The target is the cyanophage baseplate Pam3 plug gp18 domain-containing protein from Eubacteriales, and the sequence used may be a single domain of it. The binding site combines the N-terminal strand, hydrophobic side chains on other strands, and nearby loops rich in polar and charged residues. The binder is a 123-residue nanobody, and both chains are numbered sequentially. All structures and effects on binding described here come from computation, and none is measured.

Target sequence: MTGYLLPVTGETWQVMTLDLSIGGEPFHAQAELRYLPAADQWFFSLWDHAAGELLVNMIPLICSRGEMNDLLRPFRHLRNGKGAGSLLCLRGTEEPSTRDPAGENLAEFRLLFLDEIPDEN

Starting nanobody: QVQLQESGGGLVQAGGSLRLTCALSERISSTFLLGWFRQPPGKEREFVASLIVESGITHYTDSVKGRFTISRDNAENTLYLQMNSLKTEDTAVYYCAALARVPGSGYTLEFYWGQGTQVTVSS

Computed backbone of the complex, before any changes:
Amino acid sequence: MTGYLLPVTGETWQVMTLDLSIGGEPFHAQAELRYLPAADQWFFSLWDHAAGELLVNMIPLICSRGEMNDLLRPFRHLRNGKGAGSLLCLRGTEEPSTRDPAGENLAEFRLLFLDEIPDEN
Amino acid sequence: QVQLQESGGGLVQAGGSLRLTCALSERISSTFLLGWFRQPPGKEREFVASLIVESGITHYTDSVKGRFTISRDNAENTLYLQMNSLKTEDTAVYYCAALARVPGSGYTLEFYWGQGTQVTVSS
């Protein structure tokens, strides 16, 4: 199992490419983070970079609290059942907080992308 | 490569307590996340608890919250799981895990697993 800490910045619109292996298959992904001021909320999108195909469109970044919260759990059916990986938004700096990512605080979080989940239904 | 070794498992009556210990071969400060997972009889491995090393923030699966405590001792390179008010449903093989940075590979992390320790809770 491999994890990736997404290299986030302070830019309100960020795009990054990831060379992943999901379900034992190469996955050349493009991740997008976008801040929408009207909602005071960060959103995540995921593309198949090679195919130019949108897989996950604008889901809110919600910080894990009591339980680990896999933001990509609803998308495990994608790529012929191989899924799109798992995404965790974790607070990785400073004192504990229940805040989600918002306009000025994205750097307080760690976006961990995982290529598998040992937890099956 | 991080190697992990669990100990402290055993047989205990319901309502009892156990403390699991996990010795790490690398400094805890070089890891991103430490955790405990378990595999109940005939079921898949499931998440129990985690600790983000940088922040000290912990997460628990709902069924153990308030009864289990994950903690660490950086000087001893040791991770703990204190399990109180044990239930028969807690019977499983318990695994410690570390998510650590791979030297020379940039931002890539790898999971490393222990061999597991059996916990059996009898009524």

In the starting model, CDR3 runs along target M1 to L5 through backbone hydrogen bonds, CDR1 lies against target L5, L90 and R110, and CDR2 and the adjoining framework meet target S64 to M68, L90 and R91. Every replacement is in the nanobody. Each mutant is made from, and compared with, the parent sequence, meaning the best design up to that point.

## Mutant 1: position 111

F111→L, in CDR3, makes predicted binding stronger. Like the phenylalanine, the leucine rests against target M1 and forms a main-chain hydrogen bond with it. An aromatic ring is evidently unnecessary beside this flexible methionine, although the unchanged contacts do not explain the gain. L111 enters the parent sequence.

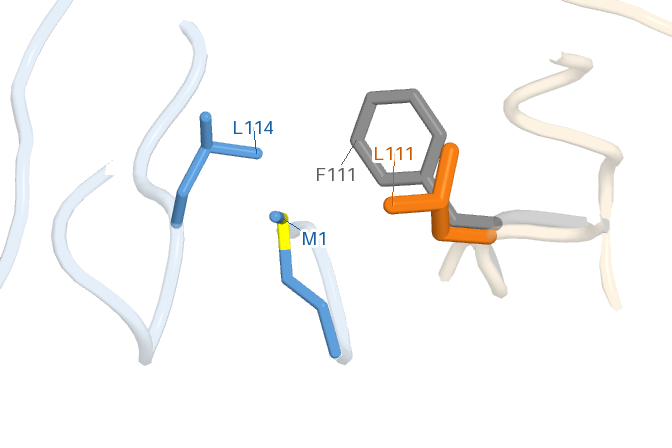
F111→L near target M1 and L114, with the old side chain in gray, the new one in orange and target residues in blue. In every panel, a dashed line is a polar contact in that particular model; the text goes by what most predictions agree on, which may be fewer bonds.

## Mutant 2: position 107

With Y107→N, also in CDR3, predicted binding strengthens. The tyrosine lies against target Y4, whereas the asparagine touches target L5, and the backbone hydrogen bond to L5 persists. This suggests that the position contributes mainly through strand pairing, which a smaller polar residue can support. N107 is carried forward.

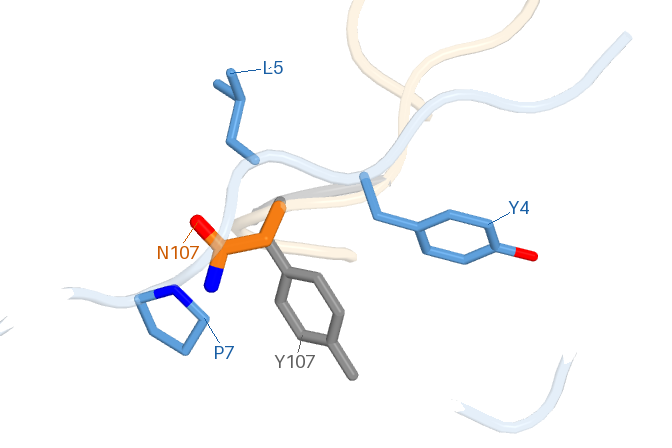
Y107→N with target Y4, L5 and P7.

## Mutant 3: position 57

The CDR2 replacement I57→W gives much weaker predicted binding. The isoleucine contacts target R91 and E95, but the tryptophan lies against target R65 and G66, and the nanobody shifts. Binder F32 leaves target L90, binder F47 leaves target M68, and binder S55 loses its hydrogen bond to target R91. In this sequence, the large ring seems to be accommodated at the expense of contacts elsewhere. The parent sequence is retained.

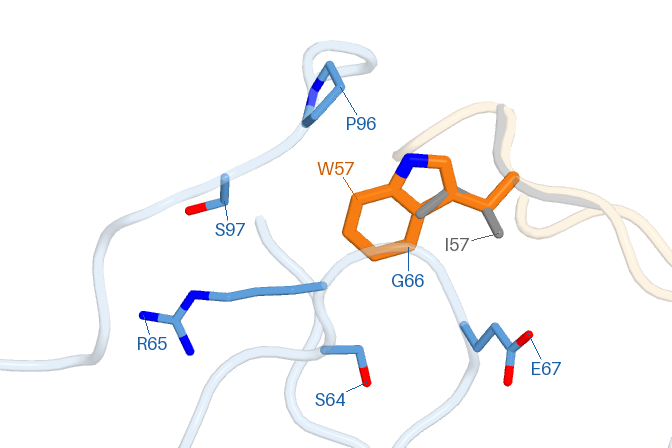
I57→W beside target S64 to E67, P96 and S97, with the old binder superposed on the new pose.

## Mutant 4: position 50

S50→M, in CDR2, leaves predicted binding essentially unchanged. The serine only grazes target M68, while the longer, nonpolar methionine settles against it. Binder L33 gains contact with target L90, and the hydrogen bond from binder H59 moves from the backbone of target R65 to that of G66. The extra packing brings no clear benefit, and S50 stays.

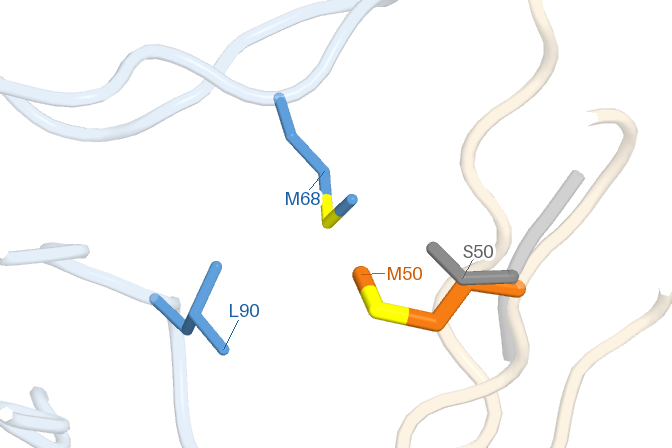
S50→M with target M68 and L90.

## Mutant 5: position 59

Predicted binding is far weaker after H59→D in CDR2. The histidine nestles against target S64, R65, E67 and M68 and hydrogen-bonds to the R65 backbone. The aspartate gives up these contacts and brings a negative charge close to target E67 and D119. The pose shifts, taking binder F32 off target L90 and R110. Charge repulsion and the loss of the ring's packing are both plausible causes. H59 is kept.

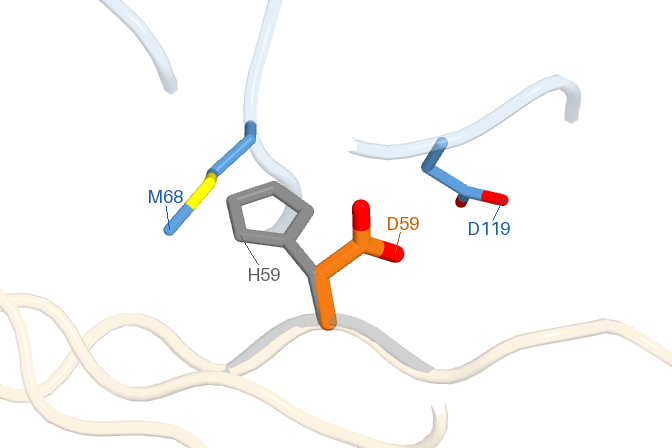
D59 of the H59→D mutant near target M68 and D119, with the old binder overlaid on the new pose.

## Mutant 6: positions 52 and 109

I52→L + L109→I weakens predicted binding sharply, and the complex can no longer be modelled reliably. In the parent sequence, I52 of CDR2 contacts target L90, while L109 of CDR3 lies over target G3 and L5 and pairs with the G3 backbone. Both replacements preserve size and hydrophobicity but move a branch point, so shape may matter at one or both positions. Their effects cannot be separated, and neither is adopted.

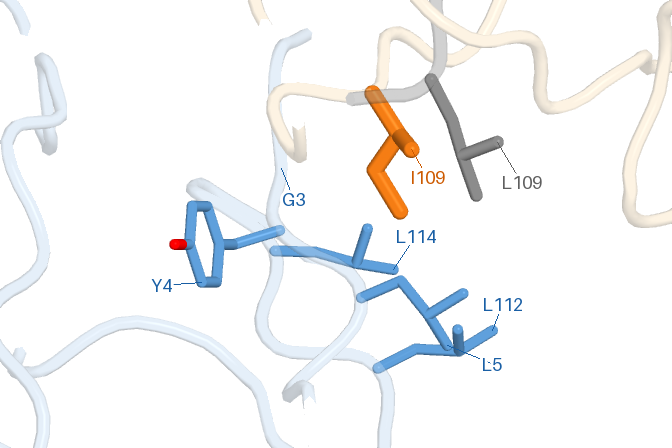
L109→I with target G3, Y4, L5, L112 and L114.

## Mutant 7: position 55

For S55→R, in CDR2, predicted binding is weaker. The serine hydrogen-bonds to the backbone of target R91 and fits against target G92 and T93, which the arginine merely brushes. Binder H59 and Y60 also lose their hydrogen bonds to target R65 and G66, despite new contacts from binder I57 and T58. A short hydroxyl side chain probably suits this close approach to the target backbone better than a long, charged one. The parent sequence keeps S55.

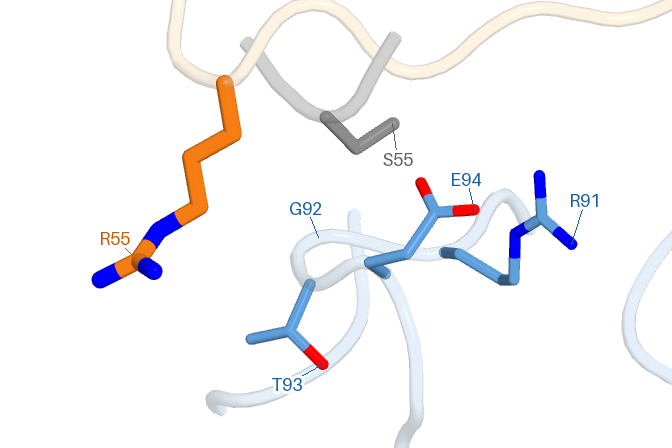
S55→R alongside target R91 to E94.

## Mutant 8: positions 32 and 109

F32→W + L109→M produces much weaker predicted binding, with no dependable placement of the nanobody. F32 of CDR1 normally sits among target L5, L90, R110 and L112, and binder L109 also touches L5. A larger ring could crowd this largely hydrophobic patch, or an unbranched methionine could fit it less well, but the pair does not distinguish these explanations. Both replacements are dropped.

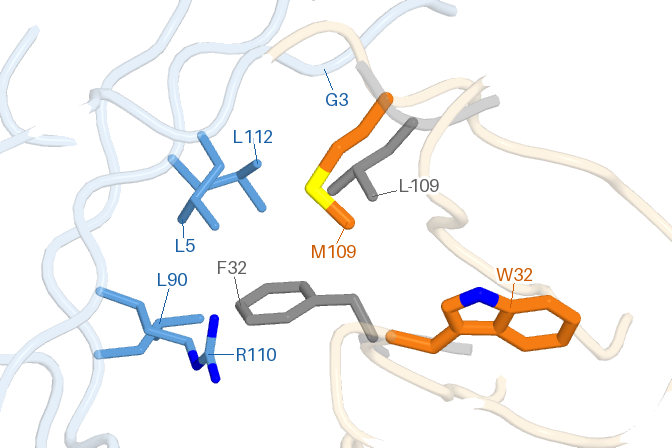
F32→W + L109→M with target G3, L5, L90, R110 and L112.

## Mutant 9: positions 32 and 110

A large loss of predicted binding follows F32→M + E110→Q, and the model settles on no trustworthy pose. Methionine removes the flat ring that covers the target leucines. Glutamine removes the charge of binder E110, a CDR3 residue that touches and hydrogen-bonds to target T2, although an amide could in principle still form such a bond. Either change may be responsible, and the parent sequence stands.

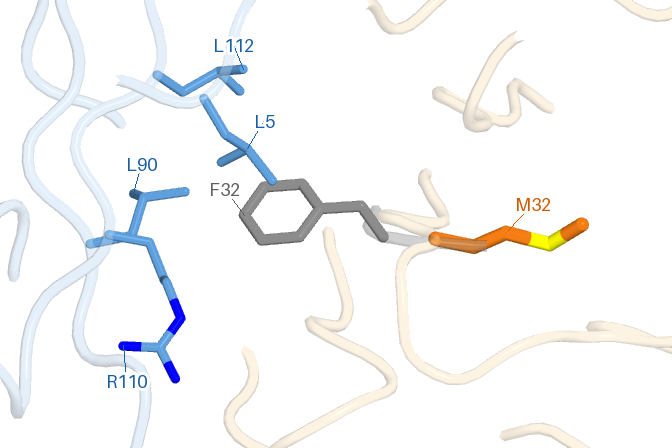
F32→M with target L5, L90, R110 and L112.

## Mutant 10: positions 33 and 55

With L33→Q + S55→G, predicted binding is far weaker and the binding mode is uncertain. L33 of CDR1 makes a nonpolar contact with target M68, for which glutamine is likely a poorer partner. Glycine lacks the hydroxyl that S55 can offer to the backbone of target R91, and it may loosen CDR2. The loss cannot be assigned to either alone, and neither is retained.

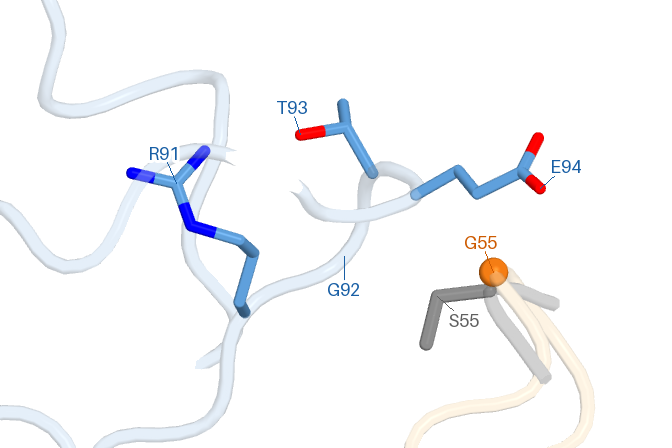
S55→G near target R91 to E94, with the mutant superposed on the earlier design's pose.

## Mutant 11: positions 101 and 109

The CDR3 pair R101→Q + L109→F weakens predicted binding. R101 only skims target L5, and Q101 has no persistent contact. F109 keeps the backbone hydrogen bond to target G3 and still touches L5, but no longer lies snugly against G3. In CDR2, I57 gains contact with target T93 and E94, while S55 and H59 lose their hydrogen bonds to target R91 and R65. A bulkier residue at 109 may perturb the wider interface, though Q101 could contribute. The parent sequence is unchanged.

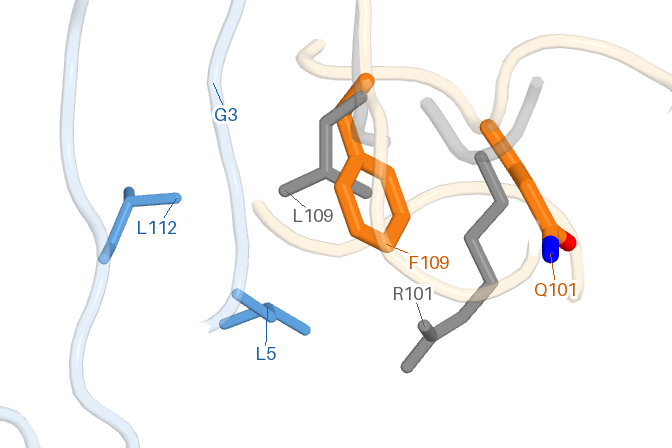
R101→Q + L109→F with target G3, L5 and L112.

## Mutant 12: positions 57 and 108

I57→W + T108→I yields stronger predicted binding. Where I57 touches target R91 and E95, W57 lies against R91 and E94 and hydrogen-bonds to the backbone of target T93 and E94. In CDR3, T108 makes only glancing contact with target T2 to Y4, whereas the more hydrophobic I108 packs against Y4. Binder H59 also gains contact with target G66.

This sequence differs from mutant 3 only at position 108, so I108 changes how the tryptophan fares, perhaps by steadying CDR3 and the overall pose. Whether I108 would help without W57 is untested. Both join the parent sequence.

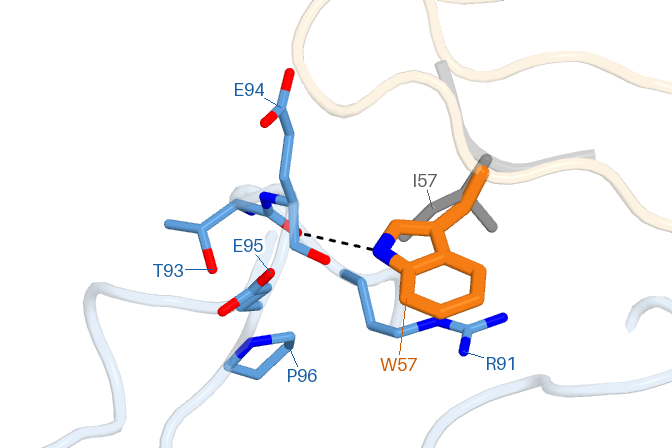
I57→W with target R91 and T93 to P96.

## Mutant 13: positions 52 and 54

Predicted binding becomes much weaker with I52→E + E54→D in CDR2. E52 still touches target L90 and adds a hydrogen bond to the R91 backbone, but it places a carboxylate beside a hydrophobic residue. The shorter D54 loses the salt bridge that E54 makes with target R110 and only grazes target G92. Binder S55 also loses its hydrogen bond to R91. Both the misplaced charge and the lost reach could be costly, and the pair is discarded.

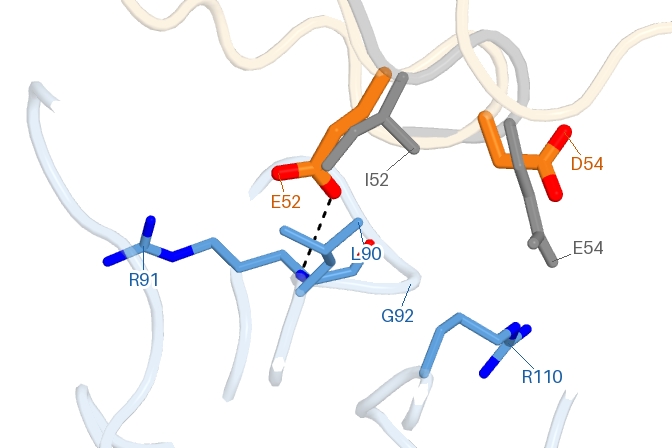
I52→E + E54→D with target L90, R91, G92 and R110.

## Mutant 14: positions 107 and 109

N107→G + L109→Y greatly weakens predicted binding and leaves no well-defined complex. The parent residues pair with the backbone of target L5 and G3, respectively. Glycine may make this stretch of CDR3 too flexible, and tyrosine may be too bulky for the space over G3, but neither effect is isolated. N107 and L109 remain.

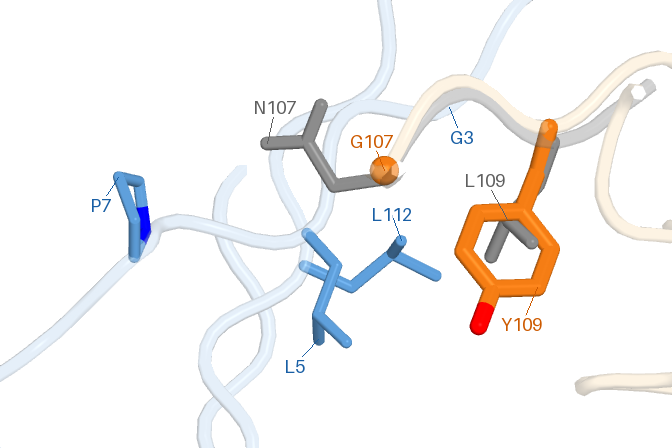
N107→G + L109→Y with target G3, L5, P7 and L112.

## Mutant 15: position 99

L99→V, in CDR3, results in weaker predicted binding. The leucine reaches target L112, while the valine, one carbon shorter, makes no lasting contact with the target. A new contact between binder F37 and target P118 does not compensate. The position appears to need length as well as hydrophobicity, and L99 is kept.

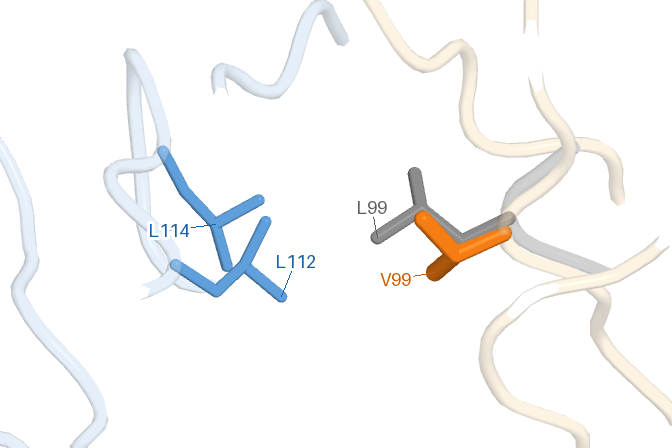
L99→V with target L112 and L114.

## Mutant 16: position 110

After E110→R in CDR3, predicted binding is far weaker. The glutamate lies against target T2 and hydrogen-bonds to it, whereas the arginine only brushes target M1 and T2. Reversing the charge and exchanging a hydrogen-bond acceptor for a long donor probably weakens this attachment to the N-terminal strand. The parent sequence retains E110.

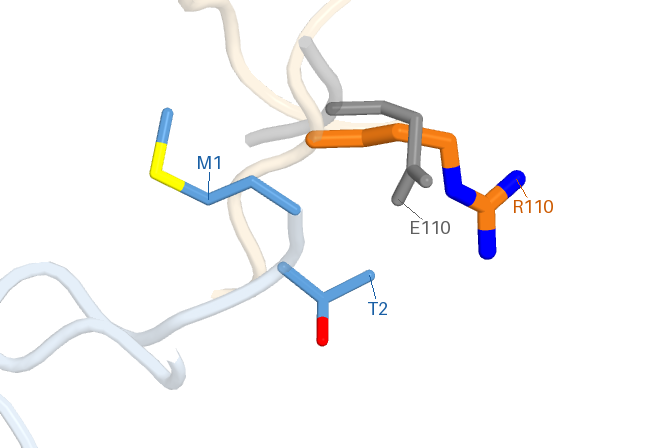
Binder E110→R with target M1 and T2.

## Final design

The best design is mutant 12, which carries I57→W + Y107→N + T108→I + F111→L relative to the start. Its predicted binding is much stronger than that of the starting nanobody, and its interface is modelled with confidence.

Final sequence: QVQLQESGGGLVQAGGSLRLTCALSERISSTFLLGWFRQPPGKEREFVASLIVESGWTHYTDSVKGRFTISRDNAENTLYLQMNSLKTEDTAVYYCAALARVPGSGNILELYWGQGTQVTVSS

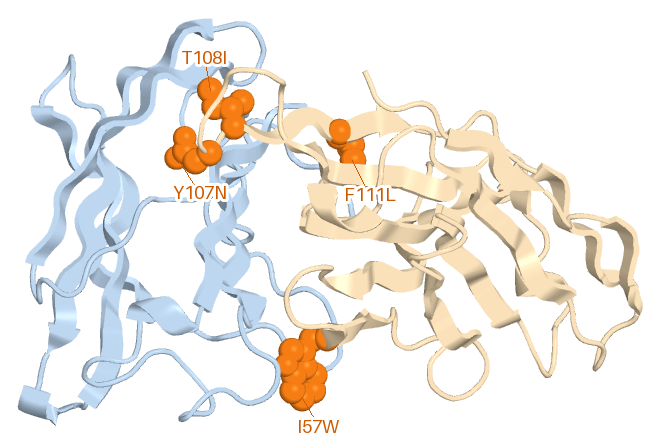
The final complex, with the target in pale blue, the binder in pale orange and the side chains that differ from the start as orange spheres.

## What the predictions favor

Along target M1 to L5, the predictions favor a CDR3 that pairs backbone to backbone through N107, L109 and L111, with aromatic side chains unnecessary at 107 and 111. Between these, hydrophobic I108 meets target Y4 and acidic E110 hydrogen-bonds to target T2. Over target L5, L90 and L112, the preferred design uses the nonpolar binder residues F32, I52, L99 and L109. Every mutant altering one of these has weaker predicted binding, although only position 99 is tested alone.

At the target loops, the models favor small, polar S55 against the R91 backbone and the ring of H59 against S64 to M68, with binder L33 and F47 covering M68. Binder E54 supplies an acid long enough to reach target R110. W57 is favored in combination with I108, and disfavored with T108.

The predictions argue against an acid at binder position 59, near target E67 and D119, against arginine at binder positions 55 and 110, and against shortening L99. Even chemically conservative replacements around the target's leucine patch warrant caution.